# An antibody against a DUF2187 protein from Metabacillus

The site on this DUF2187 domain-containing protein from Metabacillus poses a problem of mixed chemistry. Its strands expose hydrophobic side chains among lysines and acids, beside a largely polar loop. A binder must cover the greasy surface while compensating the polar groups that it takes out of water.

Target sequence: MHKEQPHSVTTVDYKRIDDNKCFVEVKGYDAILGSEFKGVIKFLNGEPFGDIIHPLNSSLSPDCRVFVTTYLITKYNEGEYN

Starting antibody Fv: VH: QVQLVQSGAEVKKPGSSVKVSCKASGGSSNDYTISWVRQAPGQGLEWMGWIFPVIGSTNYAQKFQGRVIITADESSNTAYMELNSLKSEDTAVYYCAKDGFNYDDSDEGDSFGLLGIWGQGTMVTVSS VL: DIVLTQTPLSLPVSLGDQASISCRSSQSVVTDYGISYLHWYLQKPGQSPKLLIYKASNRASGVPDRFSGSGSGTDFTLKISRVEAEDLGVYFCSQVNRRLPLTFGAGTKLELK

In silico complex, binder last:
Amino acid sequence: MHKEQPHSVTTVDYKRIDDNKCFVEVKGYDAILGSEFKGVIKFLNGEPFGDIIHPLNSSLSPDCRVFVTTYLITKYNEGEYN
Amino acid sequence: QVQLVQSGAEVKKPGSSVKVSCKASGGSSNDYTISWVRQAPGQGLEWMGWIFPVIGSTNYAQKFQGRVIITADESSNTAYMELNSLKSEDTAVYYCAKDGFNYDDSDEGDSFGLLGIWGQGTMVTVSS
Amino acid sequence: DIVLTQTPLSLPVSLGDQASISCRSSQSVVTDYGISYLHWYLQKPGQSPKLLIYKASNRASGVPDRFSGSGSGTDFTLKISRVEAEDLGVYFCSQVNRRLPLTFGAGTKLELK
């Protein structure tokens, strides 16, 4: 049984612009595609937006896209980007 | 309407460096990238790298890694491209171009690498 | 790196002709959701490039209806239904597939016979 490296994502940096808007840089690994990724996310009114998490245009595998989106929302709600 | 205005033409000697500026005006948002693309005389277009000015995140084409430094001054809405160790082969017009990081309903702003607005170009001539 | 091969490199036309320009990528530039990150630019003599078509088939703002883009995956086509003098110049295709660098085709020069 082969054990593949799992999906991963970490926050590289973030910048709060105002109460409604901040930017987050992430990097990680897409286990389905077997490749690293890097991207910038804009939080606007508590919702994250970015090419790597776009529901239709993301180049990440569907599972990895959901993984990254969940990570971002969790970190945001925990106050990690204040 | 966003406009990109670049610094003027430069003549450089081999082995020196050049720093080209690109000032964005007319926009109200920090959520875009600035790419640098060059074009040698009579040749095609070559992407060098980009920066997200708002957070300072950069990516460079492997060909230019170690020779190019792209920076931004958010307070002046100006991006810079510095190319070191110039050779005659670096003689080209250097363009800056804006890509939208826009997440509205417009498809034009929904992906990086879509170069919607271009500066006027800066001729850099490298000769002995 | 993804190589984009444009054909023809030179396309002589008469005004009013239909023109067709091909761009072939060495790897697919379509996402799992069917979006092709293939764009077209026009560079008129002495000018900067300008965005013409994005994501294979979408006209940029202000681009006349005589321009159309088509294709998916690896084979893309730009068509001009009736060439006008203002359409002369060099056409570049470009791509990004989330794996840098961004790359361009070598260009197709649309010129008068």

All structures and changes in binding described here are predictions, not measurements. Antibody residues are marked heavy or light and numbered sequentially along each chain; unmarked residues belong to the target. Each design is built on, and compared with, the best so far, called the reference.

## Heavy CDR2, the strands and outlying positions

The first design combines heavy Ile55Leu + heavy Asp110Asn + light Arg99Leu. The isoleucine lies against Asp13, Tyr14, Phe23 and Val24, the aspartate sits near the like-charged Asp51, and the arginine grazes Leu33. With these swaps, predicted binding comes out stronger than for the starting antibody.

Heavy Leu55 meets Tyr14, Lys15, Phe23, Glu25 and Val40, and light Leu99 finds Phe37, although heavy Val54 loses its backbone hydrogen bond to Lys15. Better packing and relief of the repulsion at Asp51 may both contribute. All three swaps are carried forward.

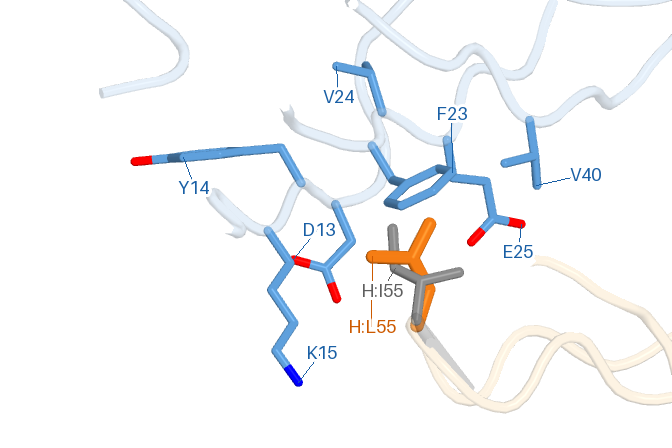
Heavy Ile55Leu beside Tyr14, Phe23 and Val40, with the old side chain gray, the new one orange and target residues blue. Here and below, any dashes link polar atoms that lie close in one sampled model; the discussion ignores those that don't recur across predictions.

Next comes heavy Ser57Gly + light Asn97Val. The serine hydrogen-bonds to Glu25, while the asparagine only brushes Ser59. Relative to the reference, this pair is predicted to bind worse. No reliable pose emerges, so blaming the missing hydroxyl remains a guess.

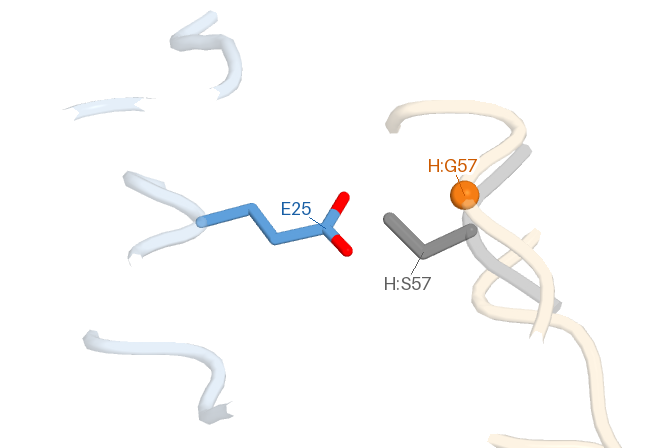
Heavy Ser57Gly beside Glu25.

Heavy Phe52Asp replaces a ring that rests on Phe23 and Val40. If the antibody undergoes this swap, its complex is expected to form far less readily. The variant cannot be placed with confidence, but a carboxylate is presumably costly to bury against these hydrophobic residues.

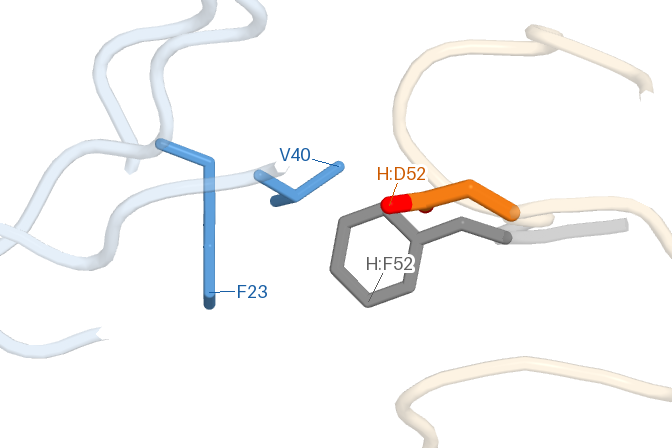
Heavy Phe52Asp near Phe23 and Val40, with the variant laid onto the earlier pose.

Heavy Phe52Val puts a branched aliphatic group in place of the same ring. With valine, modelled binding comes out weaker than for the reference. The pose is again uncertain. The milder penalty suggests that hydrophobicity helps here, but that valine lacks the ring's reach.

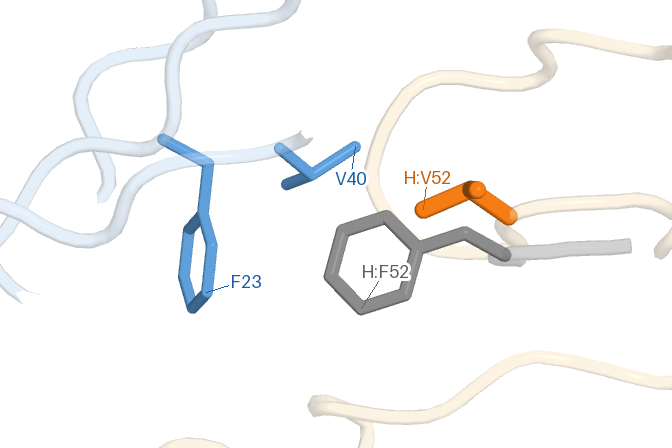
Heavy Phe52Val near Phe23 and Val40.

## Heavy CDR1 and the lysines

Heavy Asp31Glu lengthens an acid that forms salt bridges with Lys21 and Lys42 and touches Phe23. Relative to the reference, the design is predicted to bind better, and the swap is kept. The partners are unchanged, so the contacts do not explain the gain; the extra methylene may let the charges meet with less strain.

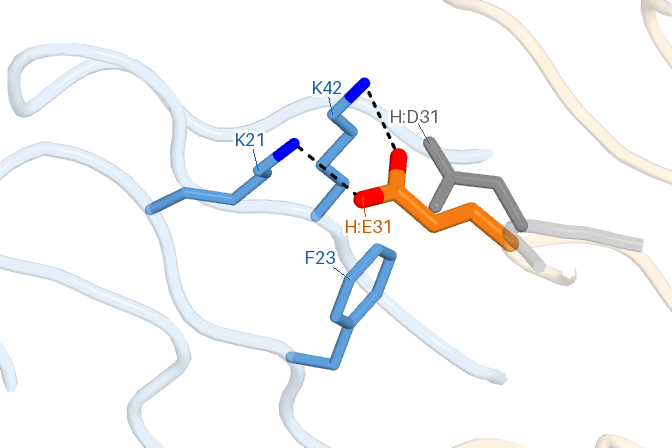
Heavy Asp31Glu with Lys21, Phe23 and Lys42.

## Heavy CDR2 and the light-chain loops

Heavy Leu55Ile + light Tyr33Asn alters the leucine spanning Tyr14, Lys15, Phe23, Glu25 and Val40, and a tyrosine leaning on Leu56. With this pair, computed binding comes out weaker than for the reference.

The isoleucine returns to Asp13, Phe23 and Val24, heavy Val54 regains its bond to Lys15, and the asparagine bonds to the backbone of Leu56. These hydrogen bonds apparently fail to repay the altered packing, though either swap could be responsible.

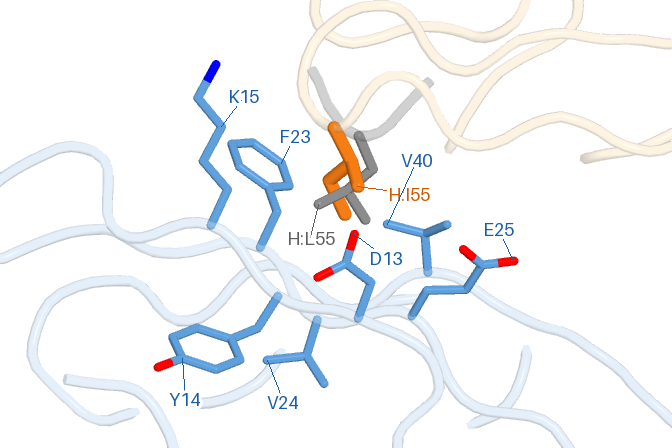
Heavy Leu55Ile among Asp13, Tyr14, Phe23, Val24 and Val40.

Heavy Phe52Trp + light Tyr33Phe changes the ring on Phe23 and Val40 and the ring on Leu56. After these swaps, the complex is expected to form less readily.

The tryptophan adds Val24 and Glu25 to its contacts and the phenylalanine adds Pro62, but heavy Leu55 loses Phe23 and Val40. The larger ring may crowd its neighbour, and loss of the tyrosine hydroxyl may also matter.

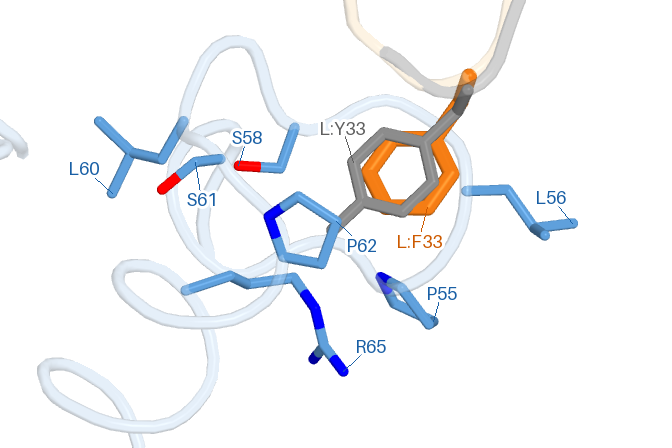
Light Tyr33Phe near Leu56, Pro62 and Arg65.

In heavy Leu55Arg + light Leu99Ala, the first leucine covers the patch around Phe23, while the second now only skims Ser35 and Glu36. With both replaced, predicted binding comes out far weaker than for the reference.

The antibody adopts a different pose, with the arginine paired to Asp51 and the alanine just reaching Arg65. A plausible reading is that the original patch accommodates a long cation poorly, although that swap is not tested alone.

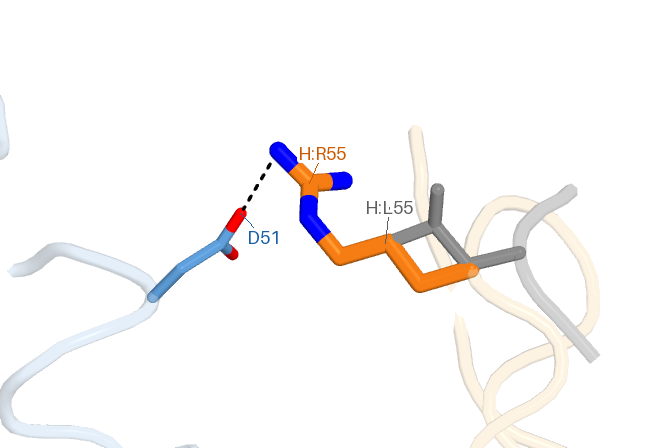
Heavy Leu55Arg with Asp51, the old binder laid onto the new pose.

Light Tyr37Asn shortens a side chain that lies against Asn57 and hydrogen-bonds to its backbone. Relative to the reference, this design is predicted to bind better, and it becomes the new reference.

The asparagine scarcely reaches Asn57, but heavy Val54 recovers its bond to Lys15, and light Arg98 gains a salt bridge with Asp51. The benefit seems indirect: removing bulk may let the rest of the antibody settle.

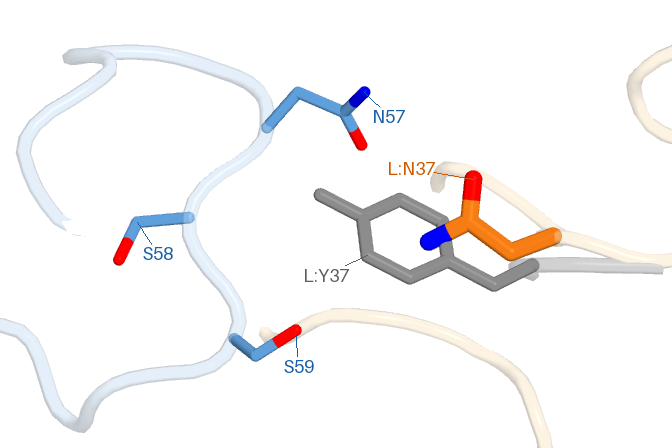
Light Tyr37Asn beside Asn57, Ser58 and Ser59.

## The CDR3 loops

Heavy Glu108Arg + light Pro101Ile changes two residues without lasting target contacts. If the antibody takes both swaps, its complex is expected to form far more readily. Both are retained.

The arginine forms a salt bridge with Glu47, lies along Phe49 and Pro55, and makes a backbone-to-backbone hydrogen bond with Gly50. Heavy Ser111 gains a backbone bond to Asp51 and light Thr31 meets Ser58 and Ser59, while heavy Phe101 and light Arg98 release Asp51. Charge reversal near Glu47 is an attractive explanation, but the isoleucine, though it makes no steady contact, could help by reshaping its loop.

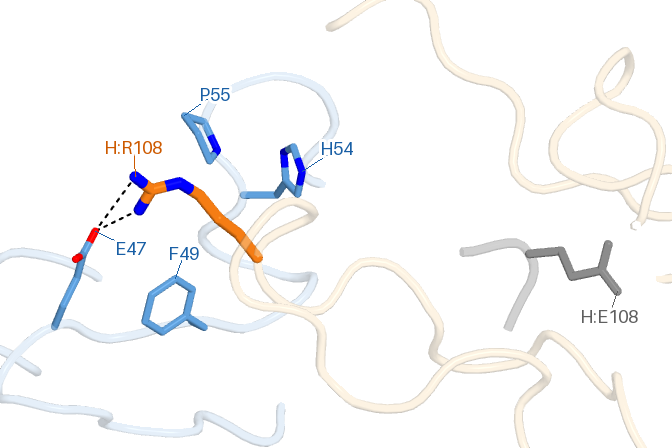
Heavy Glu108Arg with Glu47, Phe49, His54 and Pro55, the old binder laid onto the new pose.

## Around Glu25 and the Asn57 loop

Heavy Ser57Asn exchanges the hydroxyl bonded to Glu25 for an amide. With this swap, predicted binding comes out about equal to that of the reference, which stays in place. The amide keeps the bond and packs against Glu25, while heavy Ser111 loses its bond to Asp51. Either small donor seems adequate.

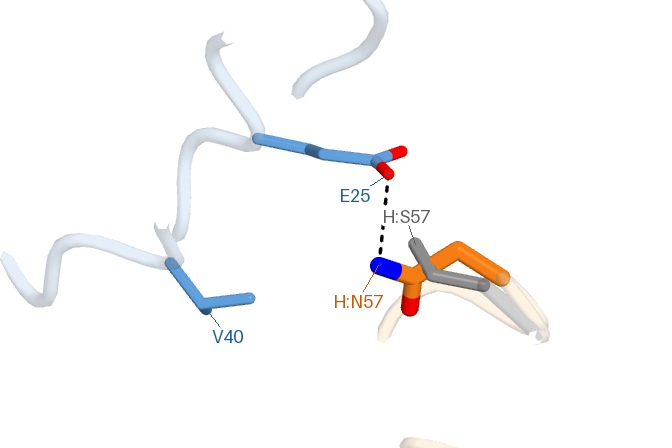
Heavy Ser57Asn beside Glu25 and Val40.

The next design is heavy Leu55Tyr + heavy Ser57Ile + heavy Asp105Ser. The leucine contacts Tyr14, Lys15, Phe23 and Glu25, the serine bonds to Glu25, and the aspartate has no regular partner. Relative to the reference, the combination is predicted to bind far worse.

The tyrosine bonds to the backbones of Asp13 and Tyr14, the isoleucine presses on Glu25 and Val40, and the new serine grazes Phe49. Losses include the Glu25 hydrogen bond and the salt bridge from heavy Glu74 to Lys15. Added bulk may displace polar pairs worth more than the new contacts.

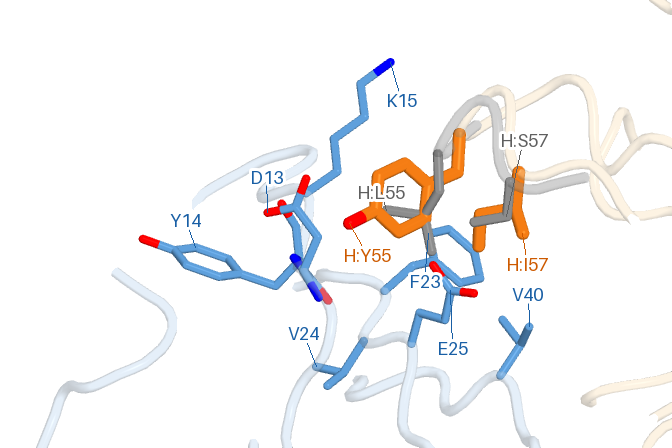
Heavy Leu55Tyr + heavy Ser57Ile among Asp13, Tyr14, Lys15, Glu25 and Val40.

Light Ile35Ala + light Lys55Ser trims an isoleucine resting on Asn57 and a lysine that hardly reaches it. After trimming, the complex is expected to form about as readily, and the reference stands. Alanine still contacts Asn57 and serine has no steady partner, suggesting that neither long side chain is essential.

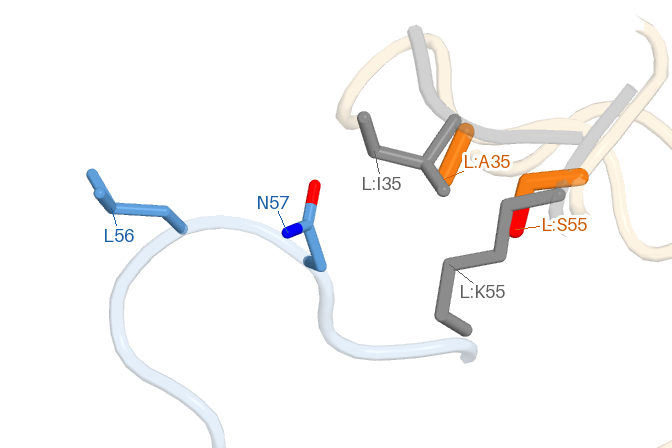
Light Ile35Ala + light Lys55Ser near Leu56 and Asn57.

Heavy Glu31Lys + heavy Ser111Glu + light Tyr33Phe alters the acid paired with Lys21 and Lys42, the serine whose backbone bonds to Asp51, and a loop-covering tyrosine now bonded to Arg65. With these swaps, computed binding comes out weaker than for the reference.

The lysine keeps only Phe23, the glutamate bonds to Asn57 but approaches Asp51, and the phenylalanine stays on the loop without bonding to Arg65. Mismatched charges and the missing hydroxyl could each contribute.

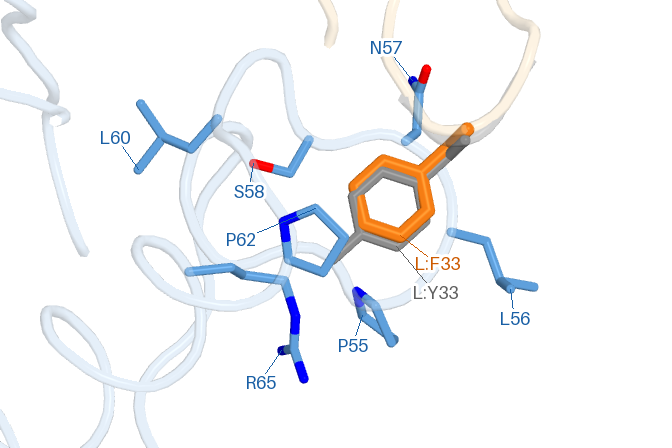
Light Tyr33Phe with Pro55, Leu56, Pro62 and Arg65.

Heavy Ser57Tyr replaces the small hydrogen-bond partner of Glu25 with a phenol. Relative to the reference, it is predicted to bind worse. The ring lies on Glu25 and Val40 without that bond, and heavy Ser111 and heavy Phe112 lose their backbone bonds to Asp51. Its hydroxyl probably projects too far to substitute for serine's.

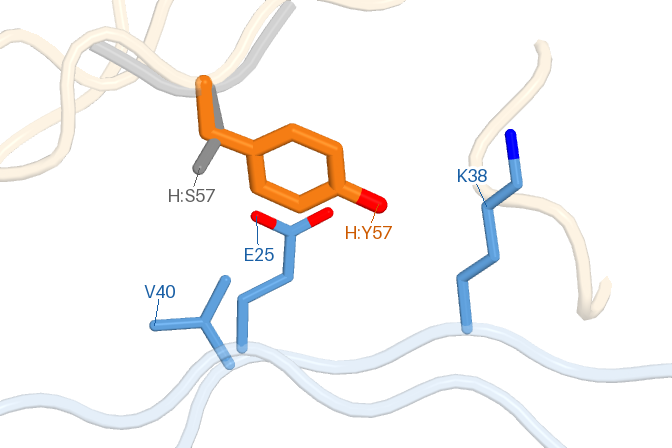
Heavy Ser57Tyr beside Glu25, Lys38 and Val40.

## The whole interface

The best design carries heavy Asp31Glu + heavy Ile55Leu + heavy Glu108Arg + heavy Asp110Asn + light Tyr37Asn + light Arg99Leu + light Pro101Ile. It is predicted to bind far better than the starting antibody, through a confidently modelled interface.

Final sequence: VH: QVQLVQSGAEVKKPGSSVKVSCKASGGSSNEYTISWVRQAPGQGLEWMGWIFPVLGSTNYAQKFQGRVIITADESSNTAYMELNSLKSEDTAVYYCAKDGFNYDDSDRGNSFGLLGIWGQGTMVTVSS VL: DIVLTQTPLSLPVSLGDQASISCRSSQSVVTDYGISNLHWYLQKPGQSPKLLIYKASNRASGVPDRFSGSGSGTDFTLKISRVEAEDLGVYFCSQVNRLLILTFGAGTKLELK

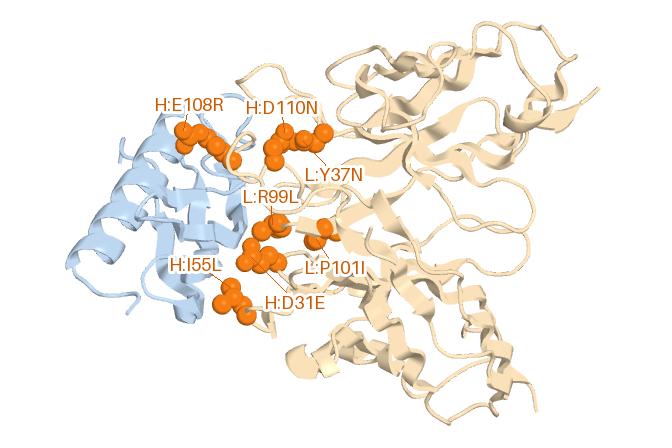
The final complex, with the target pale blue, the antibody pale orange and side chains that differ from the start as orange spheres.

On the strands, the predictions favor well-fitted hydrophobic groups around Phe23 and Val40: phenylalanine at heavy 52 and, judging from combined swaps, leucine at heavy 55. Around them, they favor glutamate at heavy 31 for Lys21 and Lys42, and a small donor, serine or asparagine, at heavy 57 for Glu25.

Near Glu47 and Asp51, the favored designs have arginine at heavy 108, a neutral residue at heavy 110 and backbone hydrogen bonds from heavy CDR3. They also keep tyrosine at light 33 on the target's loop and leucine at light 99 on Phe37. These preferences all rest on combined swaps, whereas asparagine in place of tyrosine at light 37 is favored on its own.

The predictions argue against charges in the hydrophobic patch, acids beside Asp51, a cation facing the lysines, and larger side chains that gain contacts at their neighbours' expense.